# Substitutions in a minibinder for a fungal glutathione transferase

The target is a fungal glutathione transferase: MPFATKRTTTKTTTRTAADGTVTTTIETTTASTPKPFDITLYLAGTPNGKKASIALEELSQAYGITYNVRSIDFSKVEQKEEWFLKINPNGRIPAIVDHARGDFAVFESGAILLYLAEHYDPEGVLLSKDADERSTAVQWVMWQMGGLGPMQGQAGHFNGAAEKIPYAINRYTDETKRLYSVMERAFSDGREYLAGNKYSIADISSFTWTAYHQFSLGKDFTLEEYPLVNKWLHKIAQRNAVVAGMNVPTKITLLENDFKA

The starting minibinder is: MTREELEKEVEEIIEKQENNEKLTKDEQFFLYLYEMIAQMIKSKEGLKEALAEYYEIAEETGRPVADVMFEKLFEYFFDLE

The predicted pose of the binder on its target:
């Protein structure tokens, strides 16, 4: 509880009876002041980290929840320090600690999105309360967690590596492109958002990775083969909460340069 | 390129962005790489030390510093995934 301020009031009463018996009563009252924010977000400014900051900005705008940002310094390997491993045993970002719920820790970017929708989204701004609509959004979250993120991440790794391994580059680049085509096909039915006609955590989870396509596939890669995905990216990028969340932990220029309205 | 020259190059690109001057594709991609790395390193001194390392690698290998930055970016957050 590093942010709580405790006030302890102790009242001691001593009474002496006529027979000389001394009774001491100690009454202790401890009060905690409210924490200055509901949630601490631990992140670096990666695509996975920005899923969490976008979701928190959406919920802040919708419900007024508050959050603090604790940047993780990869140059000091802070993510492997014991205090952080207690929050996330995998030693990665993002993670949250929910101070309003007894300092409950959540790791994995997809799990954070689901947790926030469960506990902080009573009106279904990020995830519909309808069981089938919820299932559809969760299918896309899991598709992103198991497919798009890992495969696009590996494509970026092998494209950036000093040793060029053409088989690996092609394998992960081709799978990333196939995953973009899966989104393109989904949008071909006229849906407004990835999981249907409501904005959700499905869009958040895939937006950050898809917006950063050049970081994985190179500065010359474009989404012209995926025009509906590109249209969706530009629509999501106009949201105030998306702009705010992408600028966590610090300002970036990607949206204002590449997704200007 | 020296650490000081790299810092000056970055400052010049940032100034162009602030003045609404058009960036080349290479300058724009360099800016995005720099910004993402800066969001992964908390202190200005740590960022300077990291960039100095990337410059040394670029000189030793003959690679553009942006290519080294791209490589290092993905080593930091795809190490176990």
């Amino acid at each position: 509880m590093p942010f709580a301020t405790k006030r302890t009031t102790t009242k001691t009463t001593t009474r002496t009876a006529a027979d000389g018996t001394v009774t001491t009563t100690i009454e202790t009252t401890t009060a905690s002041t409210p924490k200055p924010f509901d949630i601490t977000l631990y992140l670096a400014g990666t695509p996975n980290g920005k899923k969490a900051s976008i979701a928190l900005e959406e919920l802040s705008q919708a419900y007024g929840i508050t959050y603090n940002v604790r940047s993780i310094d990869f140059s000091k390997v802070e993510q492997k320090e014991e205090w952080f491993l207690k929050i996330n045993p995998n030693g990665r970002i993002p993670a949250i600690v929910d101070h309003a719920r007894g300092d409950f820790a959540v790791f994995e970017s997809g799990a954070i999105l689901l947790y926030l929708a469960e506990h902080y989204d009573p009106e279904g701004v990020l995830l519909s309360k309808d069981a089938d609509e919820r299932s559809t959004a969760v299918q896309w979250v899991m598709w992103q967690m198991g497919g798009l993120g890992p495969m696009q991440g590996q494509a970026g790794h092998f494209n950036g590596a000093a040793e060029k391994i053409p088989y690996a580059i092609n394998r992960y680049t081709d799978e990333t492109k196939r995953l973009y085509s899966v989104m393109e096909r989904a949008f071909s039915d006229g849906r407004e958002y990835l999981a249907g006609n409501k904005y959700s955590i499905a869009d958040i989870s895939s937006f950050t990775w898809t917006a950063y396509h050049q970081f994985s596939l190179g500065k010359d890669f474009t989404l012209e083969e995926y025009p509906l995905v590109n249209k969706w990216l530009h629509k999501i990028a106009q949201r105030n909460a998306v702009v705010a969340g992408m600028n966590v932990p610090t300002k970036i220029t990607l949206l204002e340069n590449d997704f200007k309205a | 390129m020296t650490r000081e020259e790299l810092e000056k190059e970055v400052e010049e690109i940032i100034e162009k962005q602030e003045n609404n001057e058009k960036l080349t594709k290479d300058e724009q991609f360099f800016l995005y790489l720099y910004e993402m790395i800066a969001q992964m390193i908390k202190s200005k001194e740590g960022l300077k030390e990291a960039l100095a390392e990337y410059y040394e690698i670029a000189e030793e290998t003959g690679r553009p510093v942006a290519d080294v930055m791209f490589e290092k970016l993905f080593e930091y957050f795809f190490d176990l995934e």

All structures here are modeled, and every effect on binding is a prediction rather than a measurement.

1. Q: Binder Ile41 rests against target Ser75, and binder Phe77 against target Thr46 and Pro47. What do Ile41Asn and Phe77Tyr do? A: The design ranks lower, so the starting design remains the parent sequence. Tyr77 keeps the ring's contacts, while Asn41 only grazes target Asp73 and Ser75. Looser loop packing may contribute, but neither substitution is tested alone.

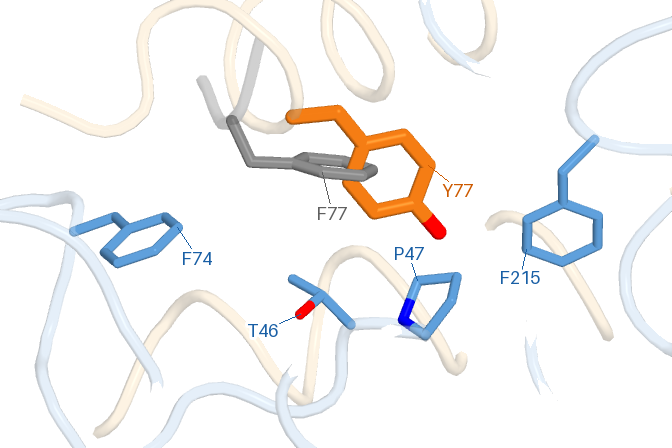
Phe77Tyr is shown with the old side chain in gray, the new one in orange, and target Thr46, Pro47, Phe74 and Phe215 in blue. In every panel, a dashed line is a polar contact in that particular model; some don't hold up in repeat predictions, and the text doesn't count them.

2. Q: Binder Lys25 touches target Lys219 and forms a salt bridge with Asp220, while binder Met40 shares a backbone hydrogen bond with target Phe74. How do Lys25His and Met40Ile fare? A: Predicted binding is essentially unchanged, and the parent sequence stays. His25 hydrogen-bonds to both target residues, perhaps offsetting the lost salt bridge. Ile40 keeps the backbone bond and packs against target Thr46 and Phe74.

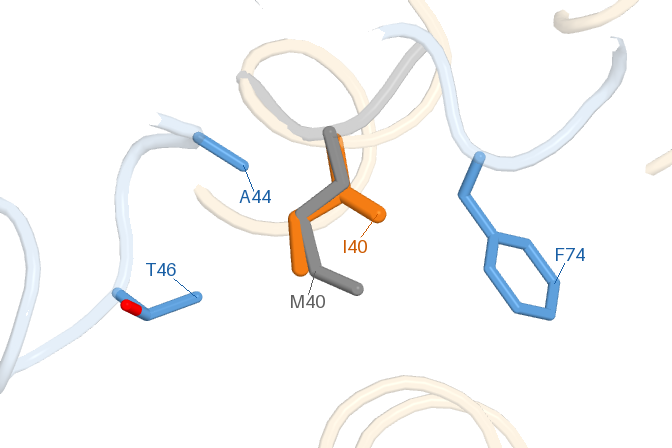
Met40Ile is shown with target Ala44, Thr46 and Phe74.

3. Q: In the binder's fourth helix, Phe70 lies against target Asn159, Gly160 and Phe215, and Leu73 also meets Phe215. What follows from Phe70Trp and Leu73Thr? A: The pair is predicted to improve binding and is carried forward. Trp70 reaches target Gly218 and hydrogen-bonds to the Phe215 backbone, while Thr73 makes no lasting contact. The indole NH, a donor that phenylalanine lacks, is a plausible contributor, though its effect is not isolated.

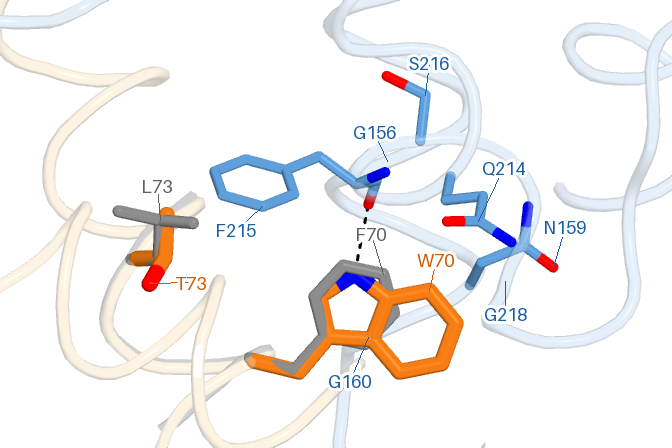
Phe70Trp and Leu73Thr appear with target Asn159, Gly160, Phe215 and Gly218.

4. Q: Binder Phe29 touches target Lys219; binder Gln39 hydrogen-bonds to target Gly45, Lys50 and Thr250; and binder Phe74 covers target Gly153, Gly156, His157 and Phe215. What about Phe29Tyr, Gln39Met and Phe74Leu? A: This is a far poorer predicted binder and is discarded. Tyr29 still meets Lys219, but Met39 loses the glutamine's hydrogen bonds and Leu74 no longer reaches Gly153 or His157. The missing polar network and the reduced packing may both matter.

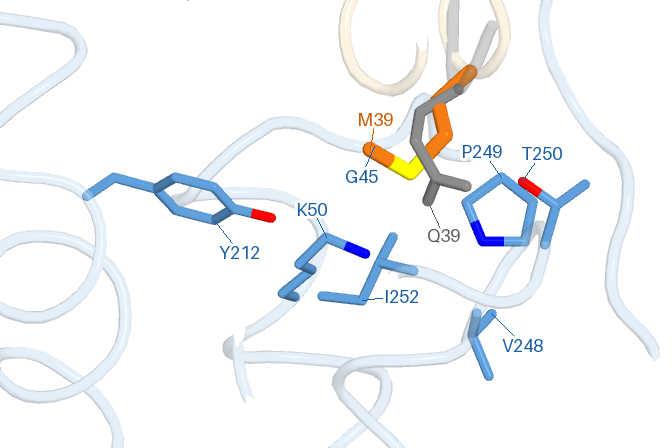
Gln39Met is drawn among target Gly45, Lys50, Pro249, Thr250 and Ile252.

5. Q: Binder Tyr32 touches target Phe215, Leu254 and Asn257 and hydrogen-bonds to Asp258. Binder Met36 meets target Tyr212 and Phe215, and binder Lys42 lies on target Ser71 and Asp73, near Arg70. With binder Phe74 still against target His157 and Phe215, how do Tyr32Met, Met36Ile, Lys42Pro and Phe74Trp fare? A: The design ranks higher and becomes the parent sequence. Met32 and Ile36 both pack against target Tyr212 and Phe215, and Pro42 removes a positive charge near target Arg70. Trp74 adds target Trp209 and Ser216 and hydrogen-bonds to the Phe215 backbone. Fuller packing and less repulsion could each help.

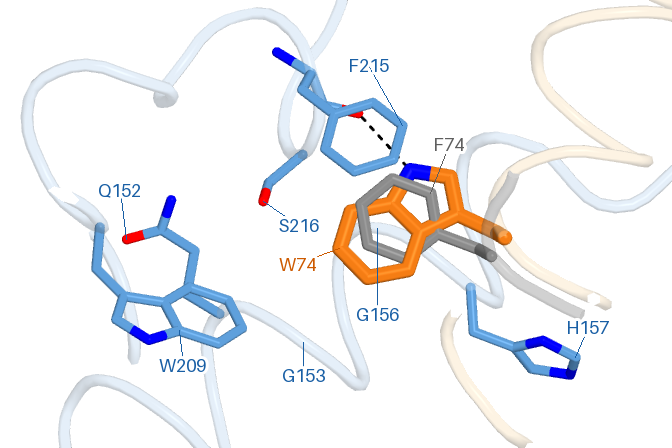
Binder Phe74Trp is shown with target Gly153, Gly156, His157, Trp209, Phe215 and Ser216.

6. Q: Binder Phe77 now contacts target Thr46, Pro47, Trp209 and Phe215, and binder Asp79 touches target Phe74. What do Phe77Val and Asp79Glu do? A: The design ranks about level with the parent sequence and is not kept. Val77 retains only Phe215, and Glu79 brushes target Lys80 and Arg92. The large ring at position 77 seems dispensable despite its broad contact.

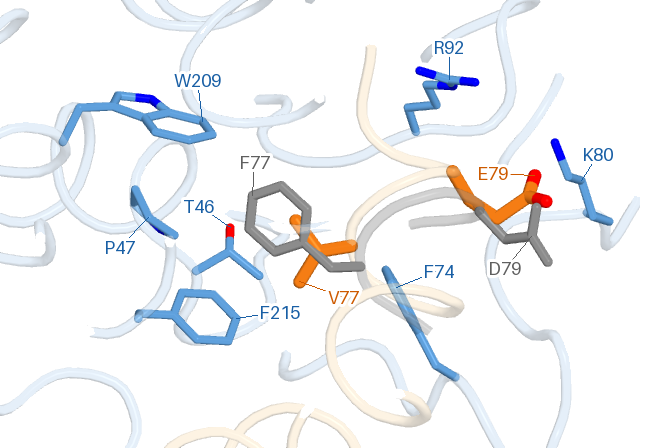
Phe77Val and Asp79Glu appear with target Thr46, Pro47, Phe74, Lys80, Arg92, Trp209 and Phe215.

7. Q: On either side of that same Phe77, binder Tyr76 leans on target Phe74, and the backbone of binder Phe78 hydrogen-bonds to target Arg92. What comes of Tyr76Ala, Phe77Val and Phe78Leu? A: Predicted binding is improved, and all three enter the parent sequence. Ala76 still touches target Phe74, Val77 meets target Phe215, and Leu78 keeps the backbone bond while adding target His157. Since Phe77Val brings no gain in step 6, the benefit may lie in the other substitutions or in the combination.

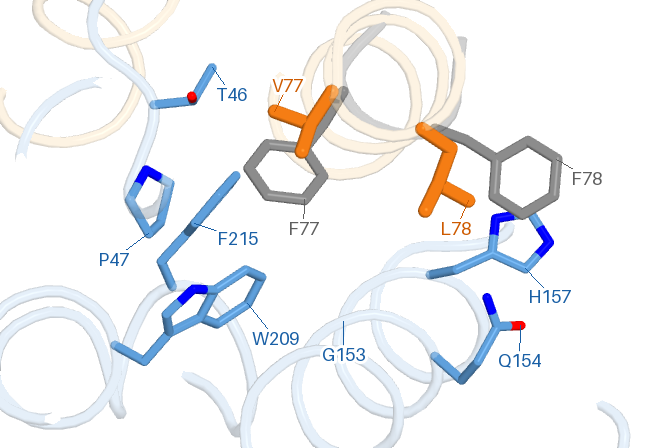
Phe78Leu and Phe77Val are drawn with target Thr46, Pro47, His157, Trp209 and Phe215.

8. Q: Binder Phe29 meets target Gly218 and Lys219, binder Ile36 meets target Tyr212 and Phe215, binder Met40 touches target Thr46, and binder Glu71 lies along target Gly160 to Ala162. How do Phe29Tyr, Ile36Phe, Met40Leu and Glu71Gln fare? A: The set is computed to be unfavorable and is dropped. Phe36 extends to target Thr46 and Pro47, but Leu40 loses Thr46, Tyr29 loses Gly218, and Gln71 makes only faint contact. The added ring may not repay the packing lost elsewhere.

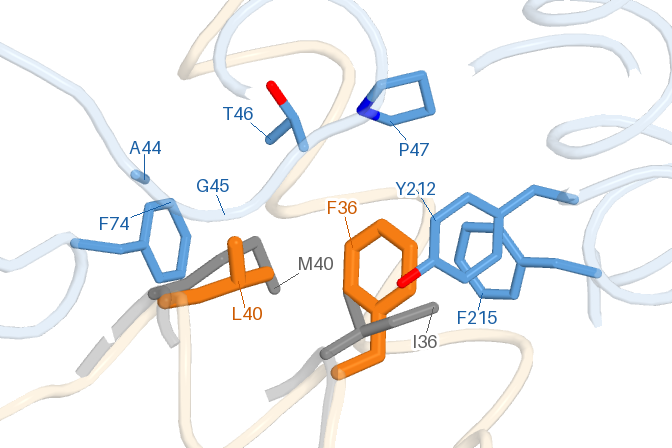
Met40Leu and Ile36Phe are shown with target Thr46, Pro47, Phe74, Tyr212 and Phe215.

9. Q: With binder Glu71 along target Gly160 to Ala162 and binder Asp79 against target Phe74, what do Glu71Gln and Asp79Glu do? A: They are computed to be roughly neutral, and the parent sequence stands. Gln71 again only skims the target, while Glu79 keeps the Phe74 contact. This suggests that the loss in step 8 owes more to its other substitutions.

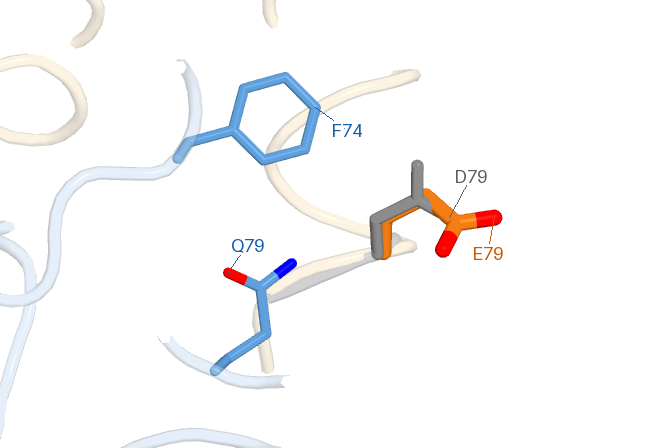
Asp79Glu appears beside target Phe74 and Gln79.

10. Q: Binder Glu35 packs against target Ile252 and Thr253 and hydrogen-bonds to the latter. Binder Phe29 meets target Gly218 and Lys219, and binder Arg63 touches target Ala162. What about Phe29Leu, Glu35Asp and Arg63Leu? A: Predicted binding is reduced, so none is kept. Asp35 holds the hydrogen bonds but loses its packing against Thr253, Leu29 loses Gly218, and Leu63 hardly reaches Ala162. The shorter side chains probably cover this surface less well.

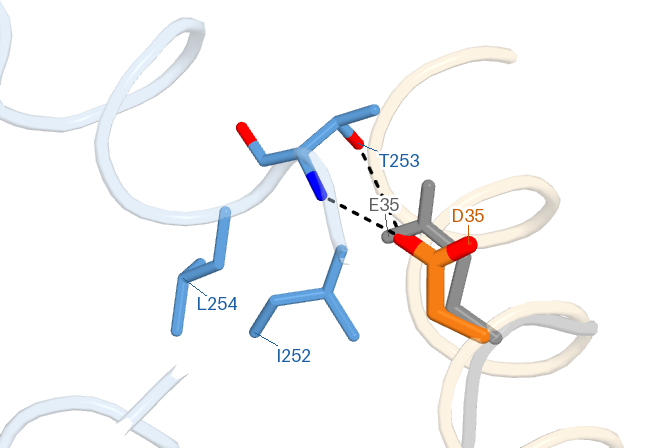
Glu35Asp is shown with target Ile252, Thr253 and Leu254.

11. Q: Binder Glu15 has no stable target contact, binder Ser43 grazes target Asp73, and binder Asp79 touches target Phe74. What follows from Glu15Arg, Ser43Glu and Asp79Glu? A: The ranking hardly moves, and the parent sequence is retained. Arg15 stays off the target. Glu43 and Glu79 form salt bridges with target Lys76 and Lys80, respectively, although Glu43 also nears the negative Asp73. That repulsion, or the cost of shedding water from charged groups, may cancel any gain.

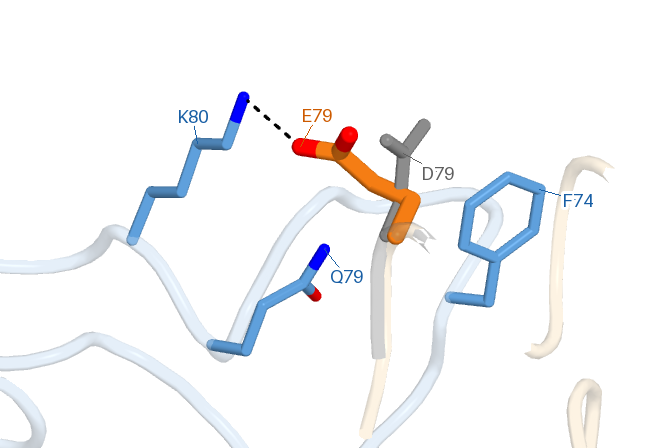
Asp79Glu is drawn with target Phe74, Gln79 and Lys80.

12. Q: Binder Gly46 lightly brushes target Ser75, and binder Pro64 sits in a loop without lasting target contact. How do Gly46Ala and Pro64Thr fare? A: Predicted binding is about the same, and neither is adopted. Ala46 still only brushes Ser75 and Thr64 finds no partner, so both positions seem peripheral.

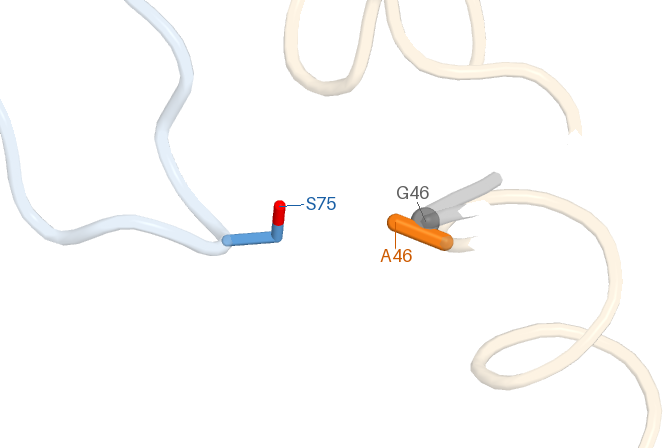
Gly46Ala appears next to target Ser75.

13. Q: Binder Ile36 meets target Tyr212 and Phe215, binder Glu71 spans target Gly160 to Ala162, and binder Ala76 and Leu78 touch target Phe74 and His157, respectively. What do Ile36Val, Glu71Met, Ala76Arg and Leu78Val do? A: They are predicted to impair binding and are set aside. The new residues keep nearly the same partners, though Met71 loses Ala161 and packing slips elsewhere, as between binder Glu81 and target Ile93. The valines may fill their sites less well, but the contacts give no clear explanation.

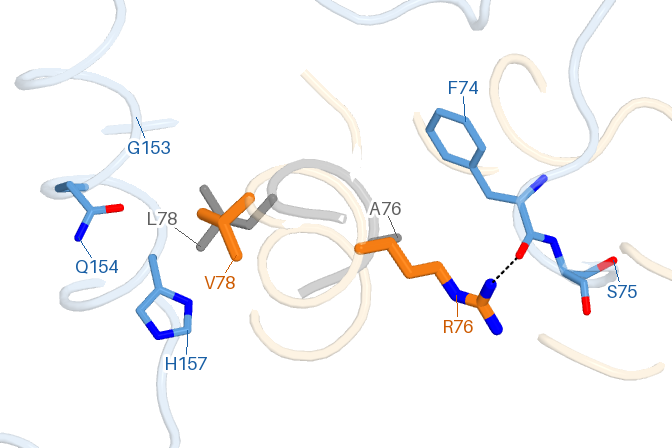
Leu78Val and Ala76Arg are shown with target Phe74, Ser75, Gly153, Gln154 and His157.

14. Q: Binder Trp70 lies across target Asn159, Gly160, Phe215 and Gly218 and bonds to the Phe215 backbone, while binder Ala76 touches target Phe74. What comes of Trp70Arg and Ala76Tyr? A: The design ranks lower and is not kept. Arg70 hydrogen-bonds to the backbone of target Ser216 but gives up Phe215 and Gly218, and Tyr76 has no consistent contact. A flexible, charged chain probably replaces the flat indole poorly, although restoring the tyrosine removed in step 7 could also contribute.

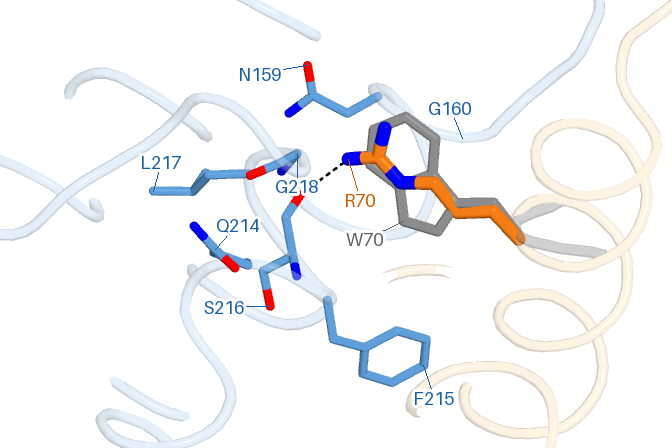
Trp70Arg is drawn with target Asn159, Gly160, Phe215, Ser216 and Gly218.

15. Q: Binder Ile41 touches target Ser75, binder Pro42 meets target Ser71 and Asp73, and binder Arg63 and Asp79 touch target Ala162 and Phe74, respectively. What about Ile41Val, Pro42Lys, Arg63Ala and Asp79Asn? A: This is a comparable predicted binder, so the parent sequence stays. Val41 shifts to target Phe74, Ala63 loses contact, and the Asn79 backbone bonds to target Gln79. Lys42 returns near target Arg70, but a salt bridge with target Glu78 may balance the repulsion.

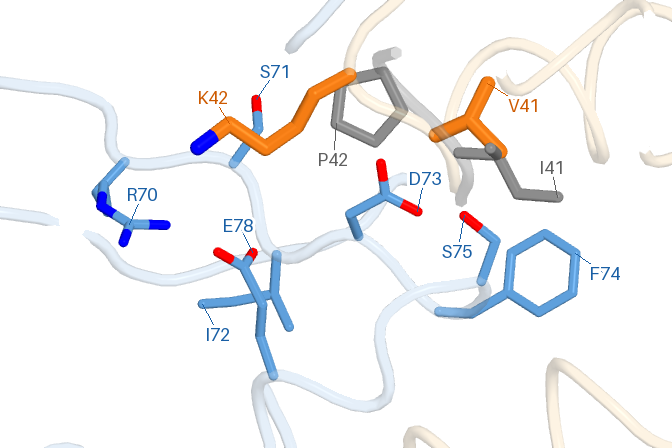
Pro42Lys and Ile41Val appear with target Arg70, Ser71, Asp73, Phe74, Ser75 and Glu78.

16. Q: Binder Asp26 forms a salt bridge with target Lys219, binder Arg63 and Asp79 touch target Ala162 and Phe74, and binder Leu80 nestles among target Ala44, Phe74, Gln79 and Ile93. How do Asp26Ser, Arg63Met, Asp79Ser and Leu80Met fare? A: Predicted binding is largely unchanged, and the set is not adopted. The serines make only glancing contacts, and Met63 keeps Ala162. Met80 trades target Ala44 for Ile72 and preserves a backbone bond with Ile93. Another hydrophobic residue apparently serves at position 80, and the salt bridge seems expendable.

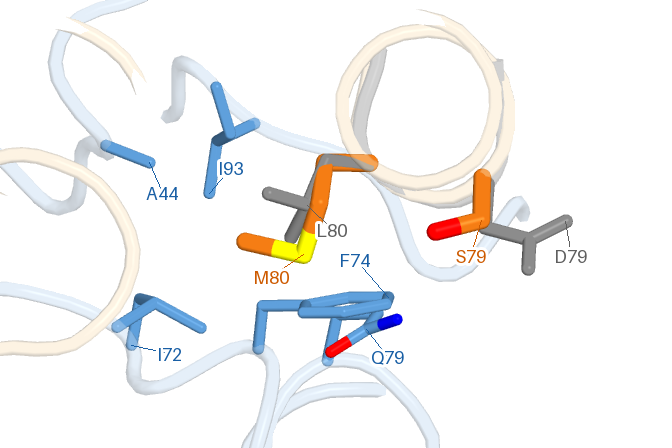
Leu80Met and Asp79Ser are shown with target Ala44, Ile72, Phe74, Gln79 and Ile93.

17. Q: Binder Lys25 pairs with target Asp220, binder Glu35 hydrogen-bonds to target Thr253, and binder Glu81 hydrogen-bonds to target Thr46, Asn48 and, through its backbone, Arg92. What do Lys25Asn, Glu35Arg and Glu81Arg do? A: The result is a poorer predicted binder and is discarded. Asn25 loses the salt bridge, and Arg35 touches only target Ile252. Arg81 bonds to Asn48 only through its backbone and brings a positive charge close to Arg92. Lost hydrogen bonds and new repulsion are likely causes, though their shares are unknown.

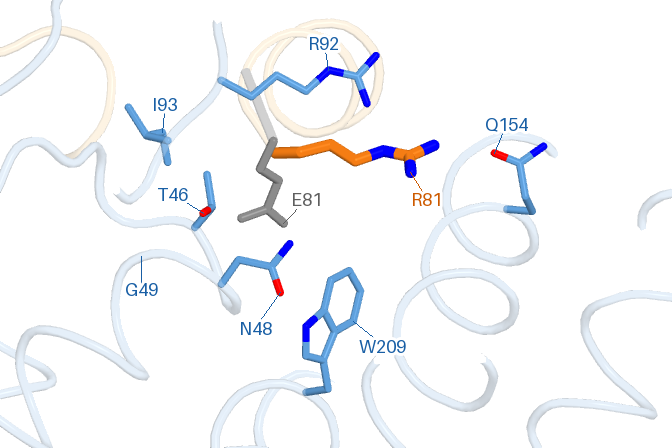
Glu81Arg is drawn with target Thr46, Asn48, Arg92 and Ile93.

The best design overall comes from step 7 and ranks far higher than the start, with a confidently predicted interface. It carries Phe70Trp and Leu73Thr from step 3; Tyr32Met, Met36Ile, Lys42Pro and Phe74Trp from step 5; and Tyr76Ala, Phe77Val and Phe78Leu from step 7.

Its sequence is: MTREELEKEVEEIIEKQENNEKLTKDEQFFLMLYEIIAQMIPSKEGLKEALAEYYEIAEETGRPVADVMWEKTWEAVLDLE

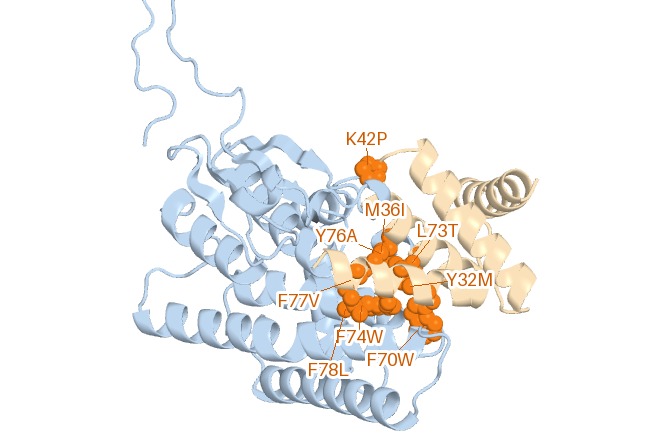
The final complex is shown with the target in pale blue, the binder in pale orange, and side chains that differ from the start as orange spheres.

For this target, the predictions favor a hydrophobic binder face gathered around target Phe215. Tryptophans at binder positions 70 and 74 lie against glycine-containing surfaces and hydrogen-bond to that residue's backbone. Moderate aliphatic side chains at 32, 36, 77 and 78 complete the face, with alanine at 76 and leucine or methionine at 80. Around it, the favored designs keep binder Gln39 bonded to target Gly45, Lys50 and Thr250, binder Glu35 to target Thr253, and binder Glu81 to target Thr46 and Asn48.

Because the substitutions come in groups, preferences at single positions are inferences. The predictions disfavor sets that put arginine at binder positions 35, 70 or 81, remove the Gln39 amide, shrink position 74 or replace Phe29. Binder positions 63 and 79 appear tolerant, and extra salt bridges at the rim bring no predicted gain.